# Antibody Fv mutations at the surface of a DUF2690 protein

The binder covers a surface formed by loops and helical turns near the target's N-terminus, together with neighbouring strands. The target is a DUF2690 domain-containing protein from Streptomyces sp. NWU339, and the binder is an antibody Fv.

Target sequence: MPTAHCRDESCFGIDPKYAICKEDAATYCTGTAHSVLVELRFSSTCQAAWAEMSGTSQGDVVRVTNNAGRSRPYTQQWGRDAHTTMVEARNPDAAACARTPRGEVCATKPATTSTAPTPGLGQPVPAERARCPRIRERCITAVQRRA

Starting binder: VH: QVQLQQSDAELVKPGASVKISCKASGYTFTENLIHWAKQKPEQGLEWIGYIDPEAGSAKYNEKFKGKATLTADKSSSTAYMQLNSLTSEDSAVYFCKRNQRDHWGQGTTLTVSS VL: DIQMTQSPASLSVSVGETVTITCRASENIDKGLAWYQQKQGKSPQLLVYAADNLADGVPSRFSGSGSGTQYSLKINSLQSEDFGSYYCQHLGSFPFTFGGGTRLEIK

Modelled complex:
Amino acid sequence: MPTAHCRDESCFGIDPKYAICKEDAATYCTGTAHSVLVELRFSSTCQAAWAEMSGTSQGDVVRVTNNAGRSRPYTQQWGRDAHTTMVEARNPDAAACARTPRGEVCATKPATTSTAPTPGLGQPVPAERARCPRIRERCITAVQRRA
Amino acid sequence: QVQLQQSDAELVKPGASVKISCKASGYTFTENLIHWAKQKPEQGLEWIGYIDPEAGSAKYNEKFKGKATLTADKSSSTAYMQLNSLTSEDSAVYFCKRNQRDHWGQGTTLTVSS
Amino acid sequence: DIQMTQSPASLSVSVGETVTITCRASENIDKGLAWYQQKQGKSPQLLVYAADNLADGVPSRFSGSGSGTQYSLKINSLQSEDFGSYYCQHLGSFPFTFGGGTRLEIK
Repeated sequence: MPTAHCRDESCFGIDPKYAICKEDAATYCTGTAHSVLVELRFSSTCQAAWAEMSGTSQGDVVRVTNNAGRSRPYTQQWGRDAHTTMVEARNPDAAACARTPRGEVCATKPATTSTAPTPGLGQPVPAERARCPRIRERCITAVQRRA
Repeated sequence: QVQLQQSDAELVKPGASVKISCKASGYTFTENLIHWAKQKPEQGLEWIGYIDPEAGSAKYNEKFKGKATLTADKSSSTAYMQLNSLTSEDSAVYFCKRNQRDHWGQGTTLTVSS
Repeated sequence: DIQMTQSPASLSVSVGETVTITCRASENIDKGLAWYQQKQGKSPQLLVYAADNLADGVPSRFSGSGSGTQYSLKINSLQSEDFGSYYCQHLGSFPFTFGGGTRLEIK
């Protein structure tokens, strides 16, 4: 099991590129529109999440927001992809969204490639069980679920 | 091209307050935490806390609660640290640093003269 | 608070020598540790993050290692520009405590 660099709240604002958290991270939620892909990435050892976007351009903004409303945005500076720094998250209760001139894309679909369960205690949360909420005003509500 | 420009050195009397600034340029100010650290020649470095410029919320080292107040002004891309009730123990160099990449301000020397 | 005990406090060594600086944490920090270099009158600069990863642009003669509570920074074949002060800092939990520092001087 990879050794965590930070955990929970101490991961807030840390770039996953420079953290052990990237070693056990998996994609728990995805969203696709306008040739843009958004992913919610989660590390169970760090209990932290971040957002990635691809198919994007300079000036596009990706954001991760956790259940407590704590948020990390990032404006893409070059290339065709970007990622945020981390927020603390559990089971991963966080939203990942991108804003582009063509519209907003959020990772609202649970990833279909599941994380293989670890035997015994402490099994990671399967991707199919992620809630994948939207940022702002976006909790899954009873009305939205029945639609 | 990222720059954190801190305010000039301060010479102040005990009991006063001071507000040290850290003006950011070359990146989107609200996308990085700004950390603050204190350095005394004989005691090394101490982490004071950080400010989240997007939310305006701060996290403090418990040792500095009540001594330091961290704020940010989005419109000027400037982080601030106010130090209250100054004593000679507050004489130090103070640094700001953004979190995502290792960029430090140049430091602000504070001298509290009795 | 997690205390960081850094040793030695100072070293006097010659160009070309190999140096090891250590930090011991008062509890397990799970490689949540950074190393910084600071030249006289300058700001600190990151050398190593997550215990054993070199920051961008840092020469390969620097290396970090360790786990649990014991961590080291090694400098192979010292260069004249390597003299200065070195600090560890843990980043595992609040507050983010620094070691006492190591002053590396030319012999």

Residues are numbered sequentially along each chain, without an antibody numbering scheme. All structures and binding effects described here, however plausible, are computed rather than measured. Each variant is made from the running best, initially the starting binder, and compared with it.

## CDR-H2, CDR-H3 and CDR-L2

If heavy-chain Y50S is made, the binder is predicted to bind far worse. Tyr50, in CDR-H2, only grazes target Phe12 and Arg70, yet with serine no reliable complex emerges. The ring may fill space or support nearby loops in a way that a small side chain cannot. Tyr50 stays.

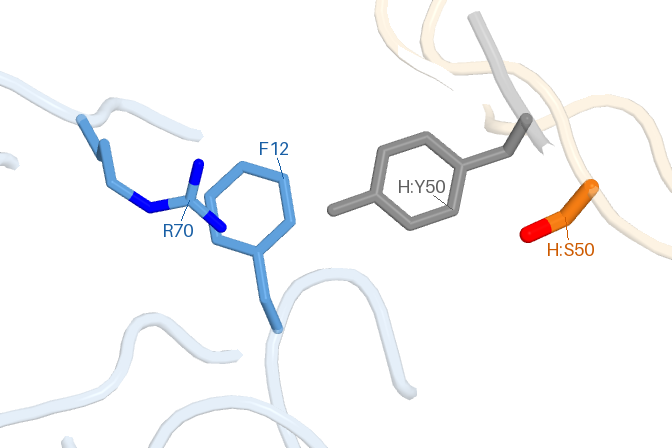
Heavy-chain Y50S near target Phe12 and Arg70, with the old side chain gray, the new one orange and target residues blue. Throughout, dashed lines are the polar contacts of just the one model drawn; the discussion ignores those that don't recur across predictions.

When heavy-chain N99A is introduced, predicted binding is essentially unchanged. Asn99, in CDR-H3, hydrogen-bonds to the backbone of target Gly13. Alanine merely brushes that residue, and heavy-chain Gln100 loses its contact with target Asp15. Both interactions therefore seem dispensable, but the mutation brings no advantage and is not adopted.

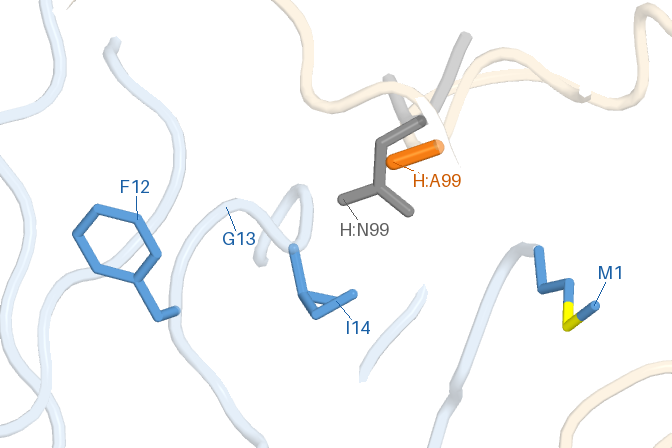
Heavy-chain N99A with target Met1, Phe12, Gly13 and Ile14.

Light-chain D56E leaves computed binding about level with the running best. Neither acid at this CDR-L2 position makes steady contact with the target. Elsewhere, light-chain Asp30 gains packing on target Ala4 and light-chain Gly92 a backbone hydrogen bond with target His5, without evident benefit. The starting binder remains the running best.

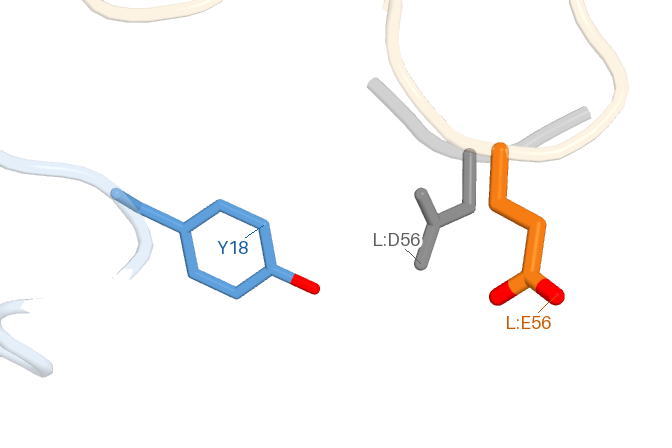
Light-chain D56E with target Tyr18.

All told, the heavy-chain N99T+R101S variant is expected to bind more strongly. Thr99 gives up the hydrogen bond to target Gly13 and lies lightly against Gly13 and Ile14. Arg101 had just reached target Tyr18, whereas Ser101 has no lasting contact. Threonine's methyl group may suit the nonpolar Ile14, but this comparison cannot separate the two mutations. Both are carried forward.

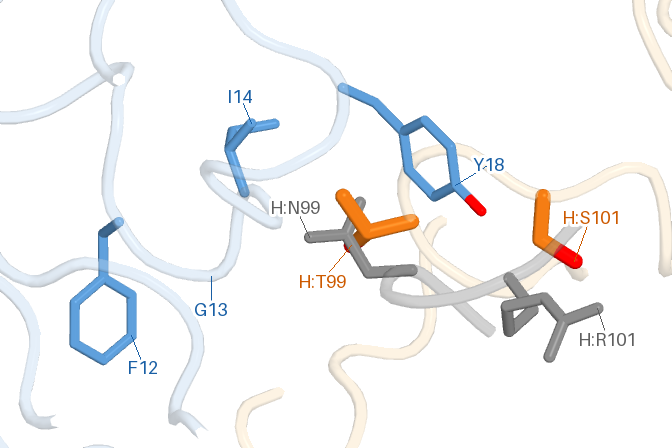
Heavy-chain N99T+R101S with target Phe12, Gly13, Ile14 and Tyr18.

## CDR-H1 and CDR-L3

The heavy-chain E31D variant is predicted to bind better than the running best. Glu31, in CDR-H1, lies along the target strand from Pro73 to Thr75 and hydrogen-bonds to the side chain and backbone of Thr75. Asp31 keeps the bond to that backbone, rests on Tyr74 and adds a hydrogen bond from its own backbone to target Arg72. Heavy-chain Thr28 also settles against Thr75. The shorter acid plausibly lets the loop sit closer to the strand, and it is kept.

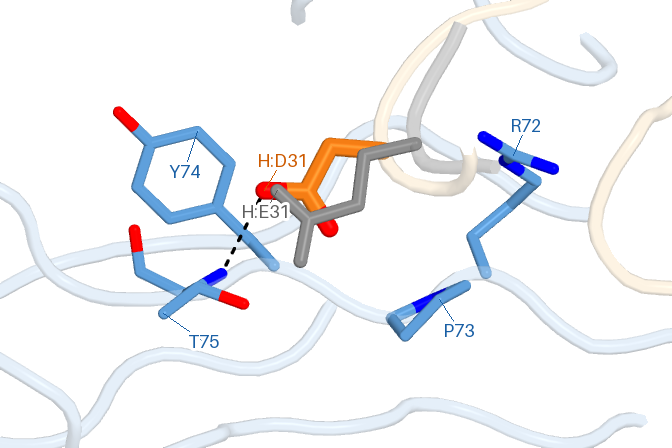
Heavy-chain E31D beside target Arg72, Pro73, Tyr74 and Thr75.

With heavy-chain D31L+light-chain F96Y, modelled binding is far worse. No dependable placement is found, so the new contacts are unknown. Leucine cannot reproduce the side-chain hydrogen bonding of Asp31, while tyrosine adds a hydroxyl where Phe96, in CDR-L3, meets target Ser10. Either change could be responsible, and neither is retained.

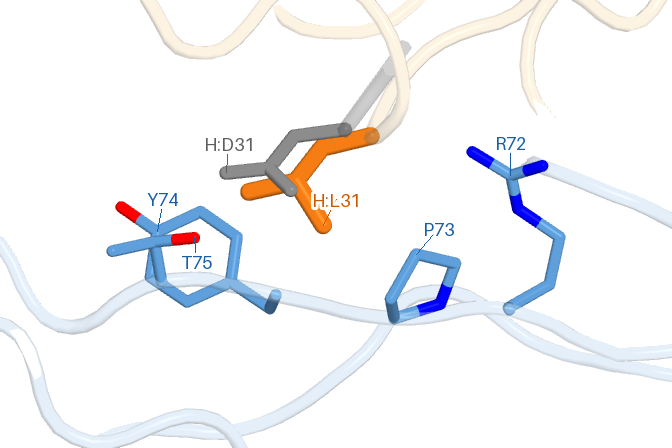
Heavy-chain D31L, laid onto the earlier design's pose, with target Arg72, Pro73, Tyr74 and Thr75.

## The light chain and the target's N-terminal segment

Introducing light-chain L91H into the running best improves predicted binding. Leu91, in CDR-L3, makes only glancing contact with target Pro2, His5, Cys6 and Ser10. His91 hydrogen-bonds to the backbone of His5 and packs against both His5 and Ile14, while the backbone of light-chain Lys31 gains a bond to His5. A flat ring with polar nitrogens appears well suited to a site offering both nonpolar surface and exposed backbone. This variant becomes the running best.

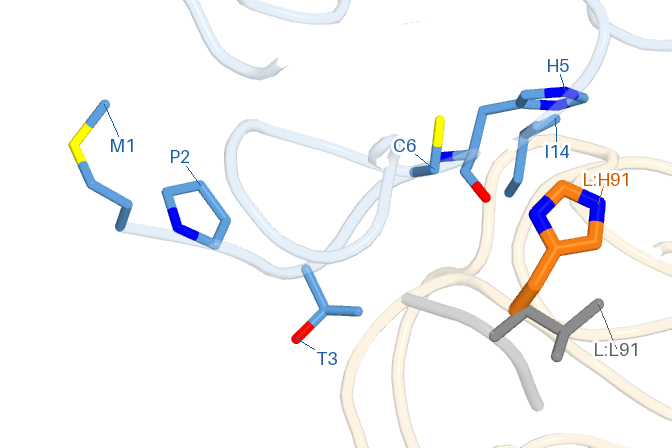
Light-chain L91H with target Met1, Pro2, Thr3, His5, Cys6 and Ile14.

Light-chain D52S+G92Y lowers computed binding. Position 52, in CDR-L2, has no consistent target contact before or after. Tyr92 preserves the backbone hydrogen bond that Gly92 makes to target Ser10, but light-chain His91 loses its packing on His5 and Ile14, and light-chain Lys31 its bond to His5. Crowding by the tyrosine is a reasonable explanation, although D52S may contribute. The pair is discarded.

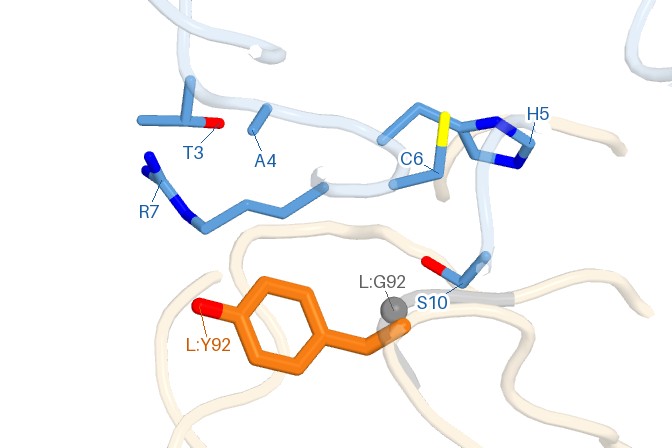
Light-chain G92Y with target Thr3 through Arg7 and Ser10.

Overall, the light-chain D30Y variant is predicted to bind more weakly. Asp30, in CDR-L1, contacts target Ala4 and His5 and hydrogen-bonds to His5 through its backbone. Tyr30 still has a backbone bond to His5, but its packing moves to Pro2, Thr3 and Ala4. Target Ile14 gains contact with heavy-chain Gln100 and loses it with light-chain His91. The added surface apparently does not repay this rearrangement, and Asp30 stays.

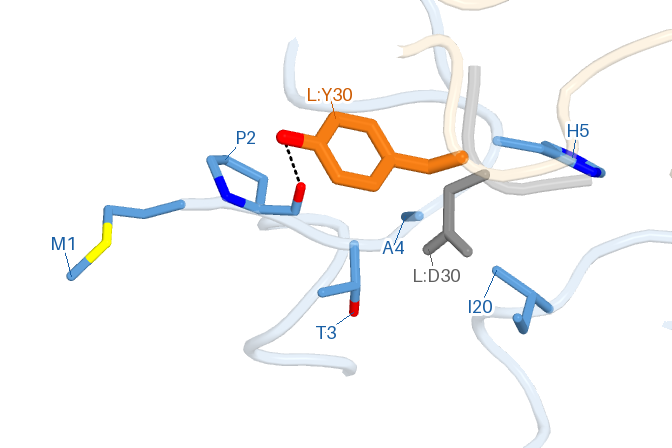
Light-chain D30Y with target Met1 through His5 and Ile20.

## Within and around the contact loops

The heavy-chain I34M variant is judged worse in modelled binding. Neither side chain at this CDR-H1 position holds contact with the target, so direct interactions do not explain the result. However, the backbone bonds from heavy-chain Thr30 to target Arg72 and from light-chain Lys31 to target His5 disappear, as does light-chain His91 packing on Ile14. Isoleucine may help shape the binding site from within, and it is retained.

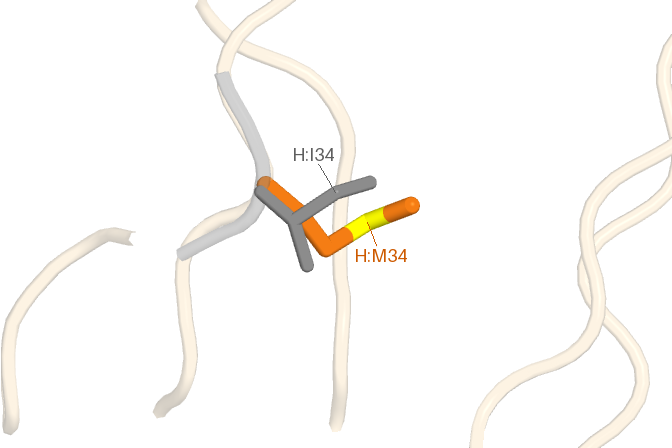
Heavy-chain I34M, with no target residue close enough to be drawn.

If light-chain G92N is made, the binder is expected to bind worse. The backbone bond to target Ser10 survives, but light-chain Lys31 again loses its bond to His5, and light-chain His91 parts from Ile14. The resemblance to the Tyr92 variant suggests that even a medium-sized side chain disturbs these neighbours. The mutation is dropped.

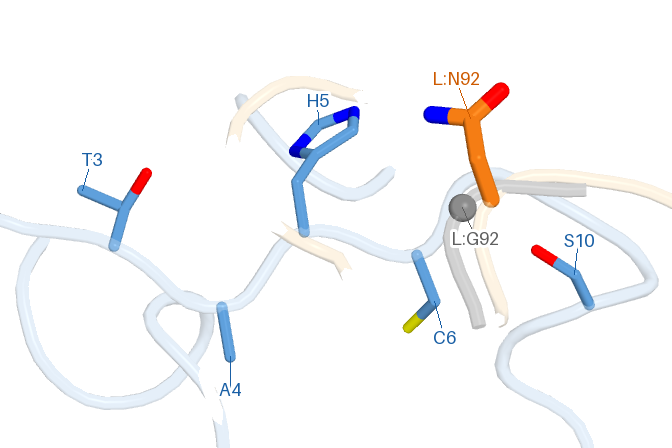
Light-chain G92N with target Thr3 through Cys6 and Ser10.

When light-chain G92S is introduced, predicted binding is left about the same. Ser92 keeps the bond to target Ser10 and adds one between its backbone and that of target His5, with no neighbouring contacts lost. The position seems to tolerate a small side chain without profiting from it, so Gly92 remains.

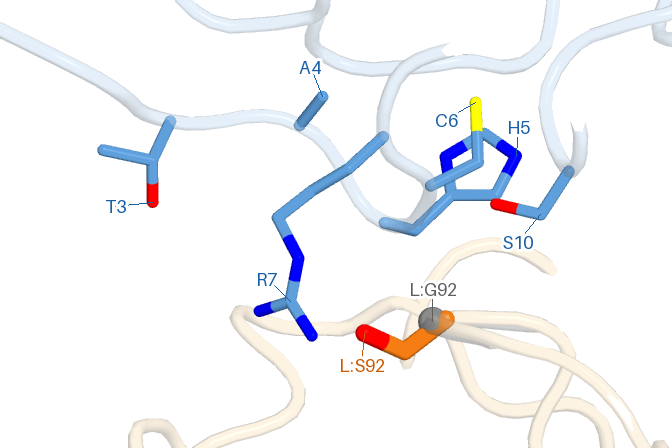
Light-chain G92S with target Thr3 through Arg7 and Ser10.

Heavy-chain D52I sends computed binding far below the running best. Asp52, in CDR-H2, sits against target Phe12 and forms a salt bridge with target Arg72. With isoleucine, the complex cannot be modelled with confidence. Removing the arginine's charge partner and inserting a branched hydrocarbon probably explains the loss. Asp52 is kept.

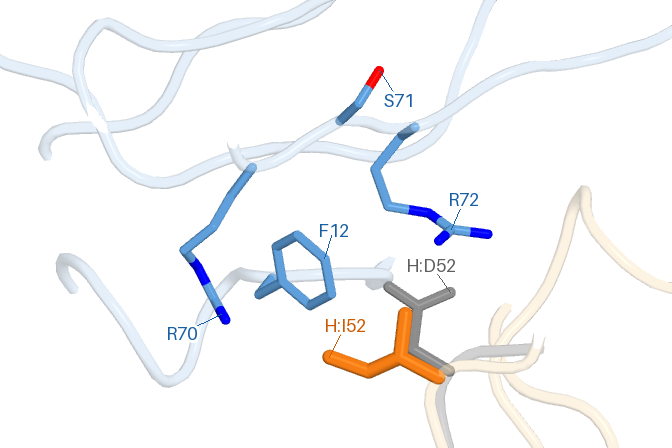
Heavy-chain D52I, laid onto the earlier design's pose, with target Phe12, Arg70, Ser71 and Arg72.

Finally, the heavy-chain T99N variant is predicted to bind more weakly. In the running best, Thr99 packs against target Ile14, whereas the restored asparagine only skims Gly13. Light-chain His91 also loses Ile14, although light-chain Gly92 gains a backbone bond with target His5. Because Ser101 is unchanged, this isolates an advantage for threonine in this background, probably from nonpolar contact that asparagine and alanine do not supply. Thr99 stays.

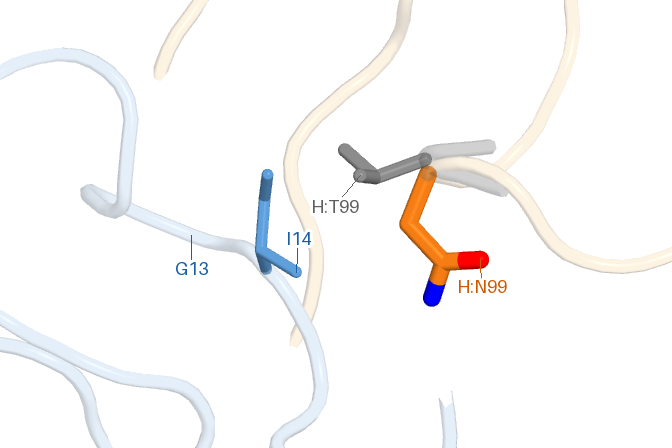
Heavy-chain T99N with target Gly13 and Ile14.

## The interface as a whole

The best design combines heavy-chain E31D+N99T+R101S with light-chain L91H. Its interface is modelled with confidence, and its predicted binding is far better than that of the starting binder.

Final binder: VH: QVQLQQSDAELVKPGASVKISCKASGYTFTDNLIHWAKQKPEQGLEWIGYIDPEAGSAKYNEKFKGKATLTADKSSSTAYMQLNSLTSEDSAVYFCKRTQSDHWGQGTTLTVSS VL: DIQMTQSPASLSVSVGETVTITCRASENIDKGLAWYQQKQGKSPQLLVYAADNLADGVPSRFSGSGSGTQYSLKINSLQSEDFGSYYCQHHGSFPFTFGGGTRLEIK

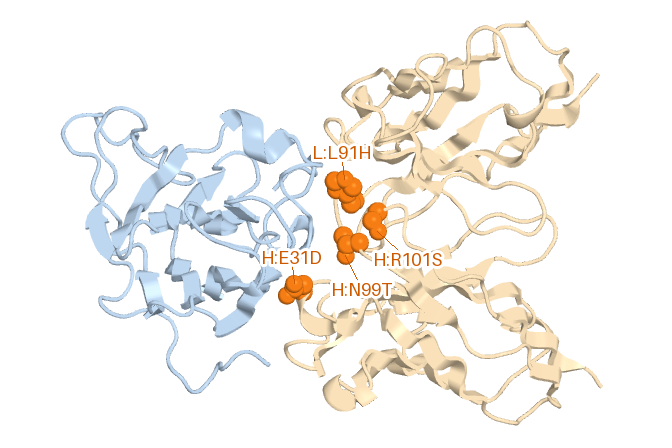
The final complex, with the target pale blue, the binder pale orange and side chains that differ from the start shown as orange spheres.

Along the target's strands, the predictions favor a short acid at heavy-chain 31 beside Tyr74 and Thr75, and aspartate at heavy-chain 52 opposite Arg72. Heavy-chain Tyr50 and Leu33 cover target Phe12. Salt bridges from heavy-chain Glu54 to target Arg63 and heavy-chain Lys59 to target Glu9 are also present, as is packing of light-chain Phe94 and Phe96 on target Ser10, though none is tested alone.

Near the N-terminus, the predictions favor histidine at light-chain 91 and threonine at heavy-chain 99, both against target Ile14, with the CDR-L1 backbone hydrogen-bonded to target His5. They disfavor anything larger than serine among the residues tried at light-chain 92, tyrosine at light-chain 30, serine at heavy-chain 50, methionine at heavy-chain 34 and a hydrophobic replacement for heavy-chain Asp52. Above all, they favor preserving the contacts around target His5 and Ile14, since new contacts nearby do not make up for their loss.